# Nanobody mutations against a Paenochrobactrum transcriptional regulator

The target was a transcriptional regulator with an XRE-family HTH domain, from Paenochrobactrum.

Target sequence: MSSKSVLENIQNLVGHGVHIVQAVRQSLGYSIEELAVVCGLTSDEITLLENSDQVEPKKLARITSAAGFQPETIDKILVKAS

Starting nanobody, numbered sequentially along the chain: QVQLQESGGGLVQAGGSLRLSCAASGRTDGTLWTGWFRQAPGKEREFVAAIFVSDGDTNYADSVKGRFTISRDNAKNTVYLQMNSLKPEDTAVYYCAALVQEGDFLPQLYWGQGTQVTVSS

In silico complex, binder last:
């Protein structure tokens, strides 16, 4: 899957109200455990983040950069969905 | 494109200490984090600790907090895991892992070959 295709999937999911961390995970085709490994975080931390109304910007940046995206790219997605 | 080599494993009595090293070579410029996982016989590989290059922050599994410390020597491209107060349940093969982004590609996860840590009671 290309990085462009992953980004489009994230945009679609967030635009339909899916949480940003869940949208990243689902667009990569990862389980919670697989995203945790790629991010250098625990599965419990990923679960907590997906259930949080607001994701700490530092942790969001870790998840998005580990998926290969720049912070401003993700910021644009969040702005569009609001 | 990135080679990771662990060292420092061995046999130690419960309550003892070991320091693991992970030396990285190759195209390491895009490293996002380096860390450690472990796998005991018959169990799935589990996260132990990571250190993030951007801010130097660390993350630990609950089972090792307060006993293990991860650190990085940027000049040597080496990450260390100081393991104190070792328990028999820490017995596992310890794997170094690094997430590296090269250019505009998706980041890739690299693994070392592993080093055995055995904690005797």
């Amino acid at each position: 899957m290309s990085s462009k295709s992953v980004l489009e999937n994230i945009q679609n999911l967030v635009g339909h109200g899916v949480h940003i961390v869940q949208a990243v995970r689902q667009s990569l085709g990862y389980s919670i455990e697989e995203l945790a490994v790629v991010c250098g975080l625990t599965s419990d931390e990923i679960t907590l983040l997906e259930n949080s109304d607001q994701v700490e910007p530092k942790k969001l940046a870790r998840i998005t950069s580990a998926a290969g995206f720049q912070p401003e790219t993700i910021d644009k997605i969040l702005v569009k969905a609001s | 494109q990135v080679q990771l080599q662990e060292s420092g494993g061995g046999l130690v009595q419960a309550g003892g200490s070991l320091r693991l090293s992970c030396a990285a070579s190759g195209r390491t410029d895009g490293t996002l984090w380096t860390g450690w996982f472990r796998q005991a016989p018959g169990k799935e590989r589990e996260f132990v600790a990571a250190i993030f290059v951007s801010d130097g922050d660390t993350n630990y599994a609950d089972s090792v907090k307060g006993r293990f410390t991860i650190s990085r020597d940027n000049a040597k491209n080496t990450v260390y895991l100081q393991m104190n107060s070792l328990k028999p349940e820490d017995t596992a093969v310890y794997y170094c892992a690094a997430l590296v982004q090269e250019g505009d590609f998706l980041p890739q996860l690299y693994w070392g070959q592993g080093t055995q840590v055995t904690v005797s009671s």

All structures and binding effects described here were computed rather than measured.

## CDR2 and CDR3 along the target's helices

The first mutant, D55G, removed a CDR2 aspartate that formed a salt bridge with the target's K58. It scored below the starting design, which remained the incumbent. The model could not place it reliably on the target. Glycine has no charge and loosens a loop, and either change may have mattered.

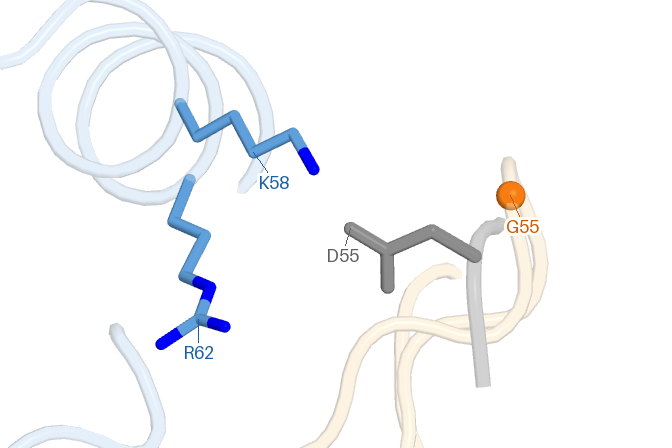
D55G near the target's K58 and R62, with the old side chain gray, the new one orange and target residues blue. The close-ups each come from a single predicted structure, whose polar contacts are dashed; the text counts only contacts that most of the models share.

L109W enlarged a CDR3 leucine that only grazed the target's V37. Predicted affinity decreased sharply, and no dependable binding mode emerged. Although the leucine made little contact, the space around it may have been too tight for an indole ring.

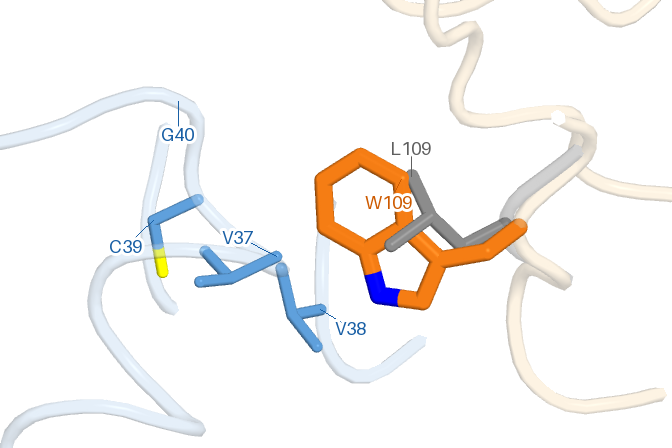
L109W, laid onto the starting design's pose, with the target's V37, V38, C39 and G40.

Also in CDR3, L99 rested against the target's V38 and A66, and L99A trimmed it to a methyl group. The mutant scored far below the incumbent. Its placement was uncertain, but alanine plausibly fell short of the nonpolar patch that leucine had covered.

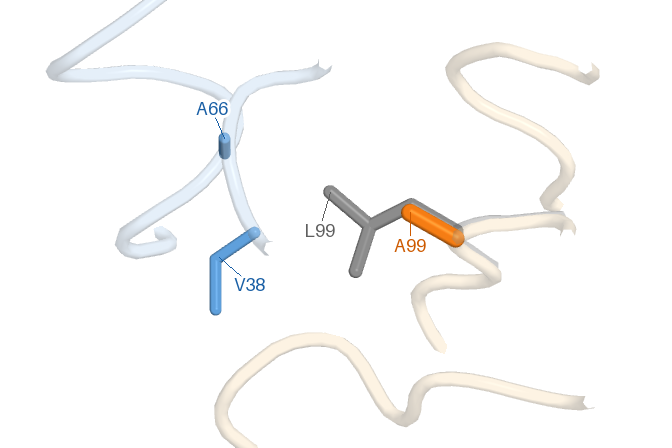
L99A beside the target's V38 and A66.

N59S shortened a CDR2 asparagine that hydrogen-bonded to the target's E45 and to the backbone of its G40. The predicted effect was strongly negative, with no trustworthy model of the complex. Serine can form hydrogen bonds too, but perhaps could not reach these partners.

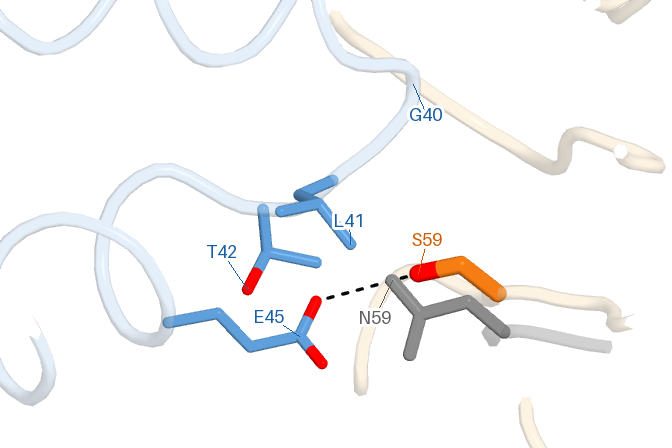
N59S with the target's G40, L41, T42 and E45.

The CDR3 proline P107 lay against the target's A66, A67 and G68, where a helix gives way to a loop. P107M underperformed badly in silico and could not be docked with confidence. Methionine kept the position nonpolar, which suggested that proline's compact shape or its restraint on the backbone was important.

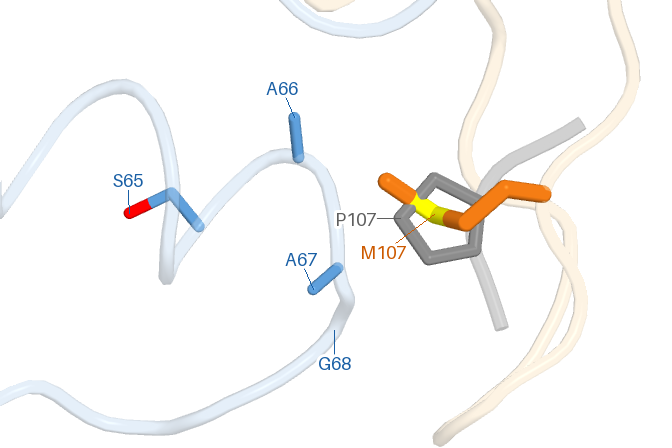
P107M next to the target's S65, A66, A67 and G68.

D55N swapped the aspartate paired with the target's K58 for its neutral amide. Predicted affinity fell steeply, and the binding geometry was left unresolved. Since the two side chains are nearly the same shape, the missing charge was the likeliest cause.

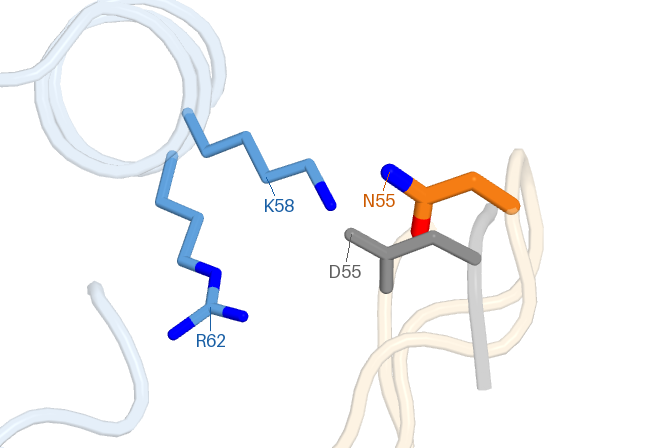
D55N near the target's K58 and R62.

## Around the target's G40 loop and N-terminus

A50S added a hydroxyl to a CDR2 alanine that just brushed the target's G40. This mutant outperformed the starting design in silico and became the incumbent. S50 sat against G40 and hydrogen-bonded to its backbone, while the binder's N59 gave up its bonds to the target's G40 and E45. Glycine leaves its backbone accessible, which probably suited a small polar partner. Evidently those particular N59 bonds were dispensable once S50 was present.

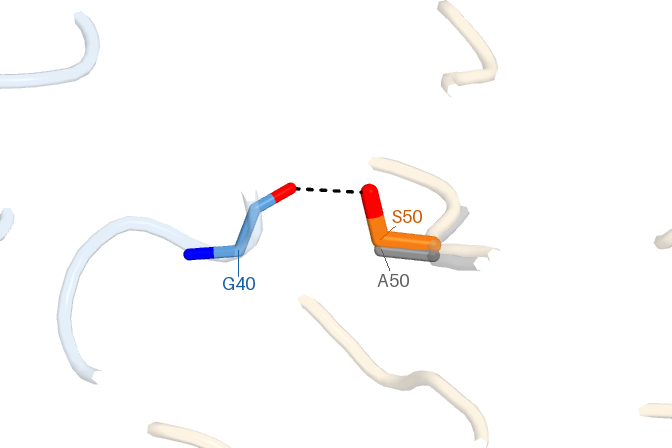
A50S beside the target's G40.

In CDR3, L106 touched the target's M1 and S3, and L106I moved the branch in its side chain. Predicted affinity was essentially unchanged, so the mutation was not kept. I106 contacted the target's M1 and L28 and made a backbone-to-backbone hydrogen bond with M1. The binder's D104 and F105 gained backbone hydrogen bonds to the target's S3, and its N59 met the target's L41. These additions brought no net benefit, perhaps because a chain end is flexible enough to fit either isomer.

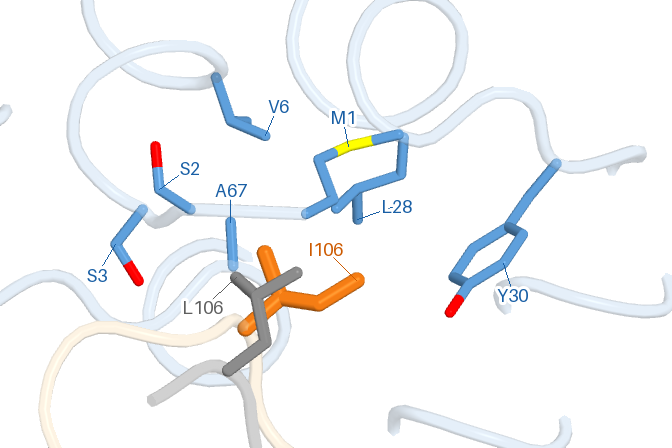
L106I among the target's M1, S2, S3, V6, L28, Y30 and A67.

## The basic patch and the helix ending at A67

In the A50S incumbent, the binder's D55 formed its salt bridge with the target's R62. D55P scored far lower. Proline held no persistent contact with the target, and the binder's D57 stopped resting against R62, although its D104 gained a backbone bond to the target's S3. Losing the charge while constraining the loop may have disturbed this side of CDR2.

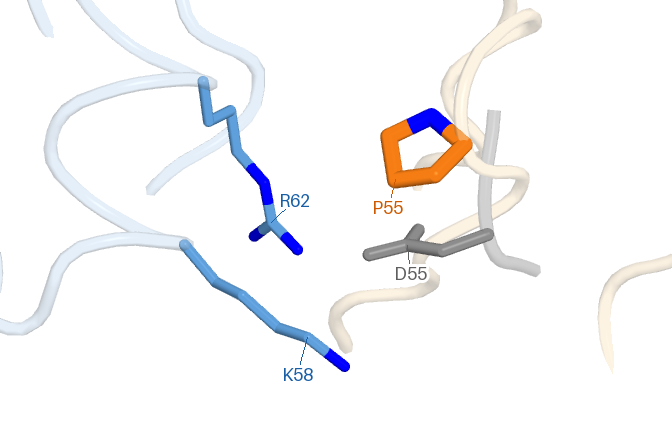
D55P near the target's K58 and R62.

P107W put the largest side chain in place of the proline lying against the target's A66, A67 and G68. The predicted effect was heavily negative, and the model settled on no convincing arrangement. As with methionine, extra bulk and a freer backbone could each have spoiled a close fit.

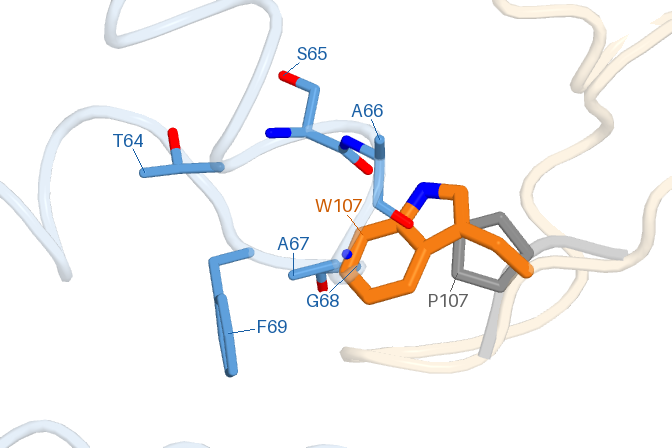
P107W, laid onto the incumbent's pose, with the target's T64, S65, A66, A67, G68 and F69.

D55Q replaced the aspartate that paired with the target's R62 with a longer, neutral side chain. It underperformed by a wide margin in silico, and its position on the target was unreliable. All the replacements tried at 55 had removed the negative charge, consistent with an acid being useful near the target's K58 and R62.

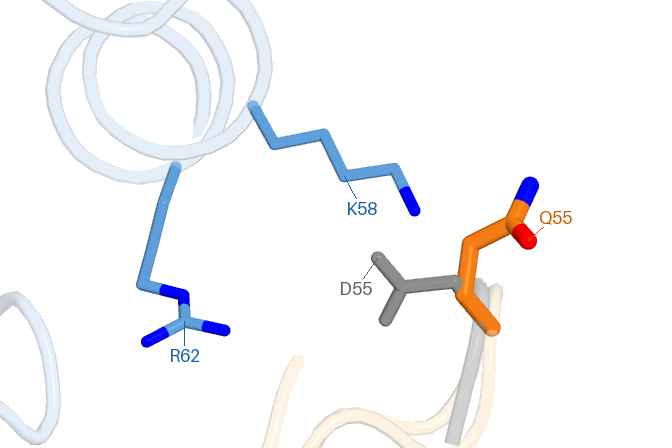
D55Q with the target's K58 and R62.

L99Y introduced an aromatic ring where leucine met the target's V38 and A66. Predicted affinity decreased. Tyrosine kept both contacts and hydrogen-bonded to the backbone of A66. Elsewhere, the binder's N59, Q101 and D104 gained contacts with the target's L41, G68 and S3, respectively. The contacts did not explain the decline, which showed that an added hydrogen bond need not improve a prediction.

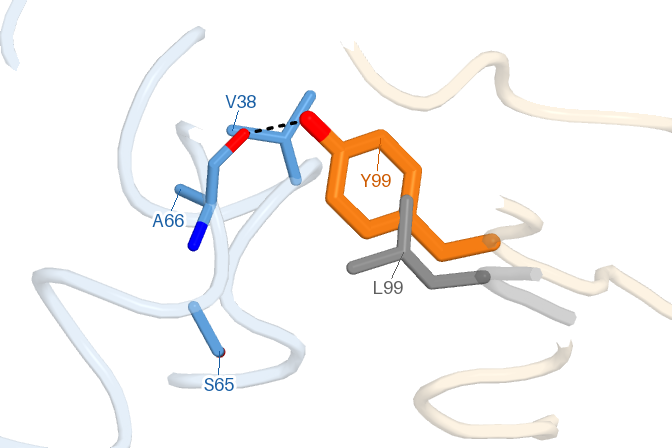
L99Y beside the target's V38, S65 and A66.

## CDR1 and CDR3 between the target's V37 and G68

In CDR1, L32 made only glancing contact with the target's S65 and A66. L32Y scored far above the incumbent and took its place, with A50S carried along. Y32 lay against the target's S65 and G68, whose small size plausibly left room for a flat ring.

The surrounding interface shifted too. The binder's S50 gained a hydrogen bond to the target's R62, and its F52 reached the target's A61 and S65. Meanwhile, the binder's D55 lost its salt bridge to R62, D57 lost its packing against that arginine, and L99 left the target's A66. The gain may therefore have reflected a resettling of CDR2 as well as the ring itself.

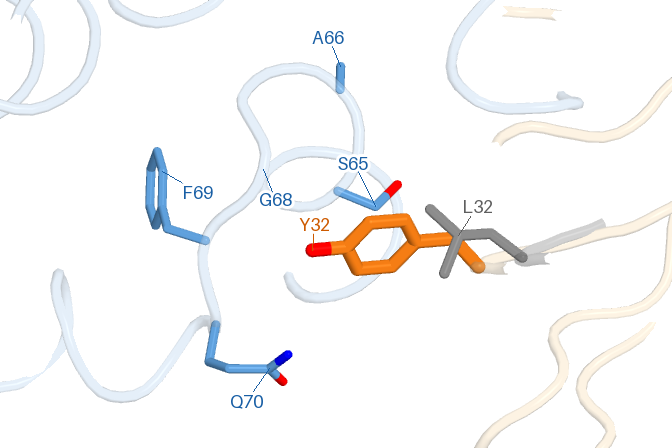
L32Y with the target's S65, A66, G68, F69 and Q70.

P107N placed a small polar residue where proline still met the target's A66, A67 and G68. Predicted affinity dropped markedly, and no credible complex was obtained. Bulk alone could hardly account for this, so proline's rigid, nonpolar ring seemed the best explanation across all three replacements.

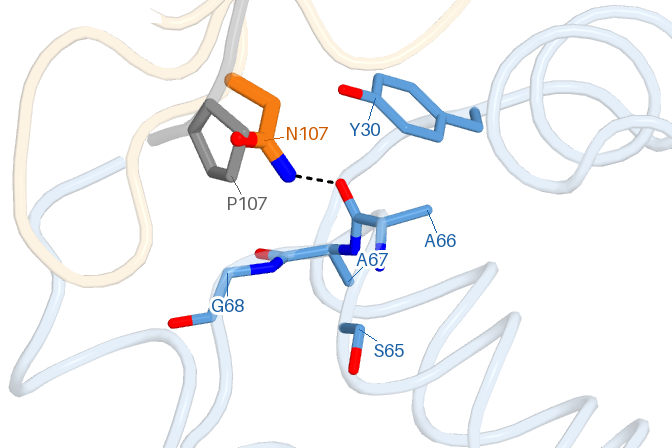
P107N near the target's Y30, S65, A66, A67 and G68.

The binder's L99 now sat against the target's V38 and S65, and L99I exchanged it for its isomer. The mutant scored far below the incumbent, with its orientation on the target in doubt. Isoleucine is similarly hydrophobic but branches closer to the backbone, so shape appeared to matter here.

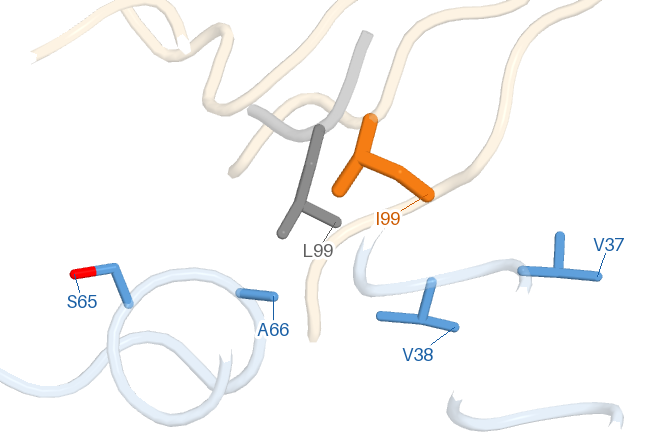
L99I among the target's V37, V38, S65 and A66.

L99N made that same contact with the target's V38 and S65 polar, while roughly preserving leucine's outline. The predicted effect was strongly negative. Asparagine only skimmed the target's V38 and A66. The binder's S50 lost its bond to R62 and its F52 withdrew from A61 and S65, undoing gains that had come with Y32. The binder's D55 paired with the target's K58 again and D57 returned to rest against R62, without compensating. Taken together, the variants at 99 suggested a need for both leucine's shape and its hydrophobicity.

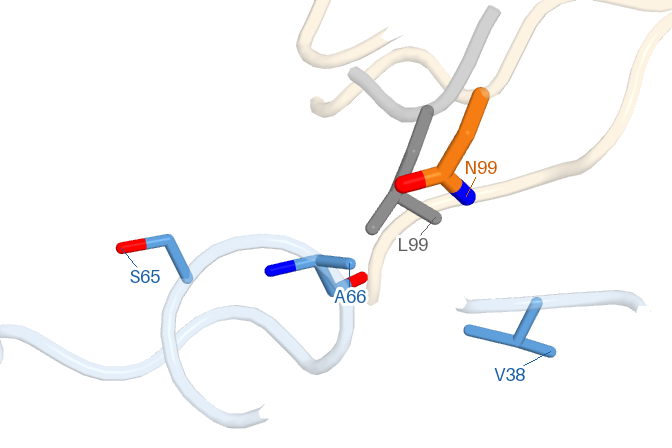
L99N beside the target's V38, S65 and A66.

L109I altered a CDR3 leucine that by now lay against the target's V37 and V38. It scored about level with the incumbent and was not adopted. Isoleucine kept only a light touch on V37, and the binder's Q101 lost its hydrogen bond to the target's G68 backbone. The position seemed to tolerate a reshaped aliphatic side chain, though it had not tolerated tryptophan.

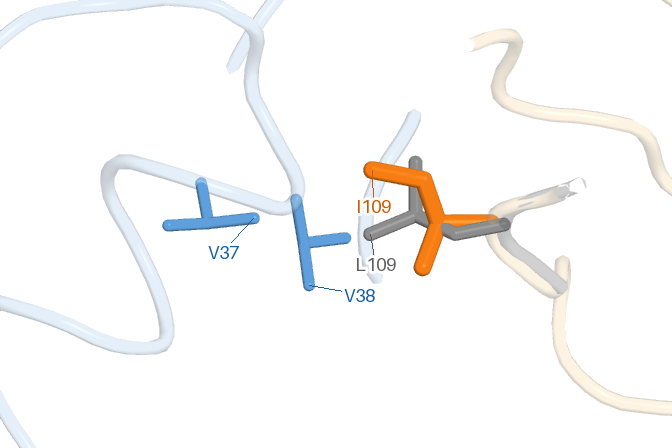
L109I next to the target's V37 and V38.

## The whole interface

The best design was L32Y/A50S, which scored far above the starting nanobody and had a confidently predicted interface.

Final sequence: QVQLQESGGGLVQAGGSLRLSCAASGRTDGTYWTGWFRQAPGKEREFVASIFVSDGDTNYADSVKGRFTISRDNAKNTVYLQMNSLKPEDTAVYYCAALVQEGDFLPQLYWGQGTQVTVSS

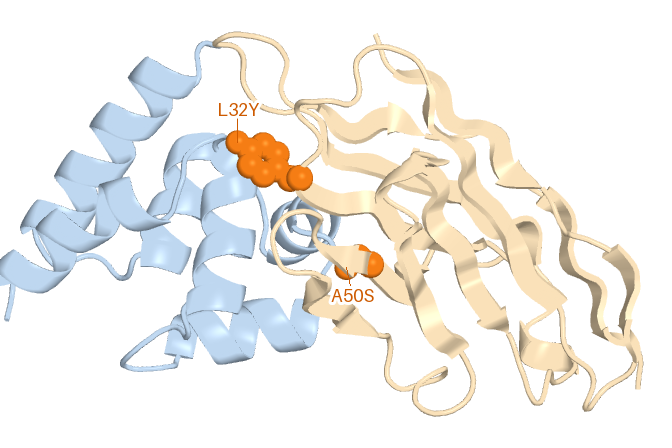
The final complex, with the target pale blue, the binder pale orange and the side chains that differ from the start as orange spheres.

The predictions favored close-fitting nonpolar side chains over the target's V37, V38 and S65 to G68. On the binder, that meant tyrosine at 32, leucine at 99 and proline at 107. Leucine and isoleucine did about equally well at 106 and 109.

Along the target's V37 to T42, they favored a small hydroxyl at binder position 50, bonded to the G40 backbone, and asparagine over serine at 59. The binder's W33, F37 and F47 also covered this stretch, and F52 lay on the target's A61, R62 and S65, but these aromatics were never varied.

Near the target's K58 and R62, the predictions favored keeping aspartate at binder position 55, although that was tested only before L32Y. In the final model, the untested D57 supplied the salt bridge to R62.

The changes to avoid, by these predictions, were neutralizing the binder's D55, shortening N59, replacing L99 or P107, and putting tryptophan at 109. This target appeared to reward a snug fit more than a longer list of contacts.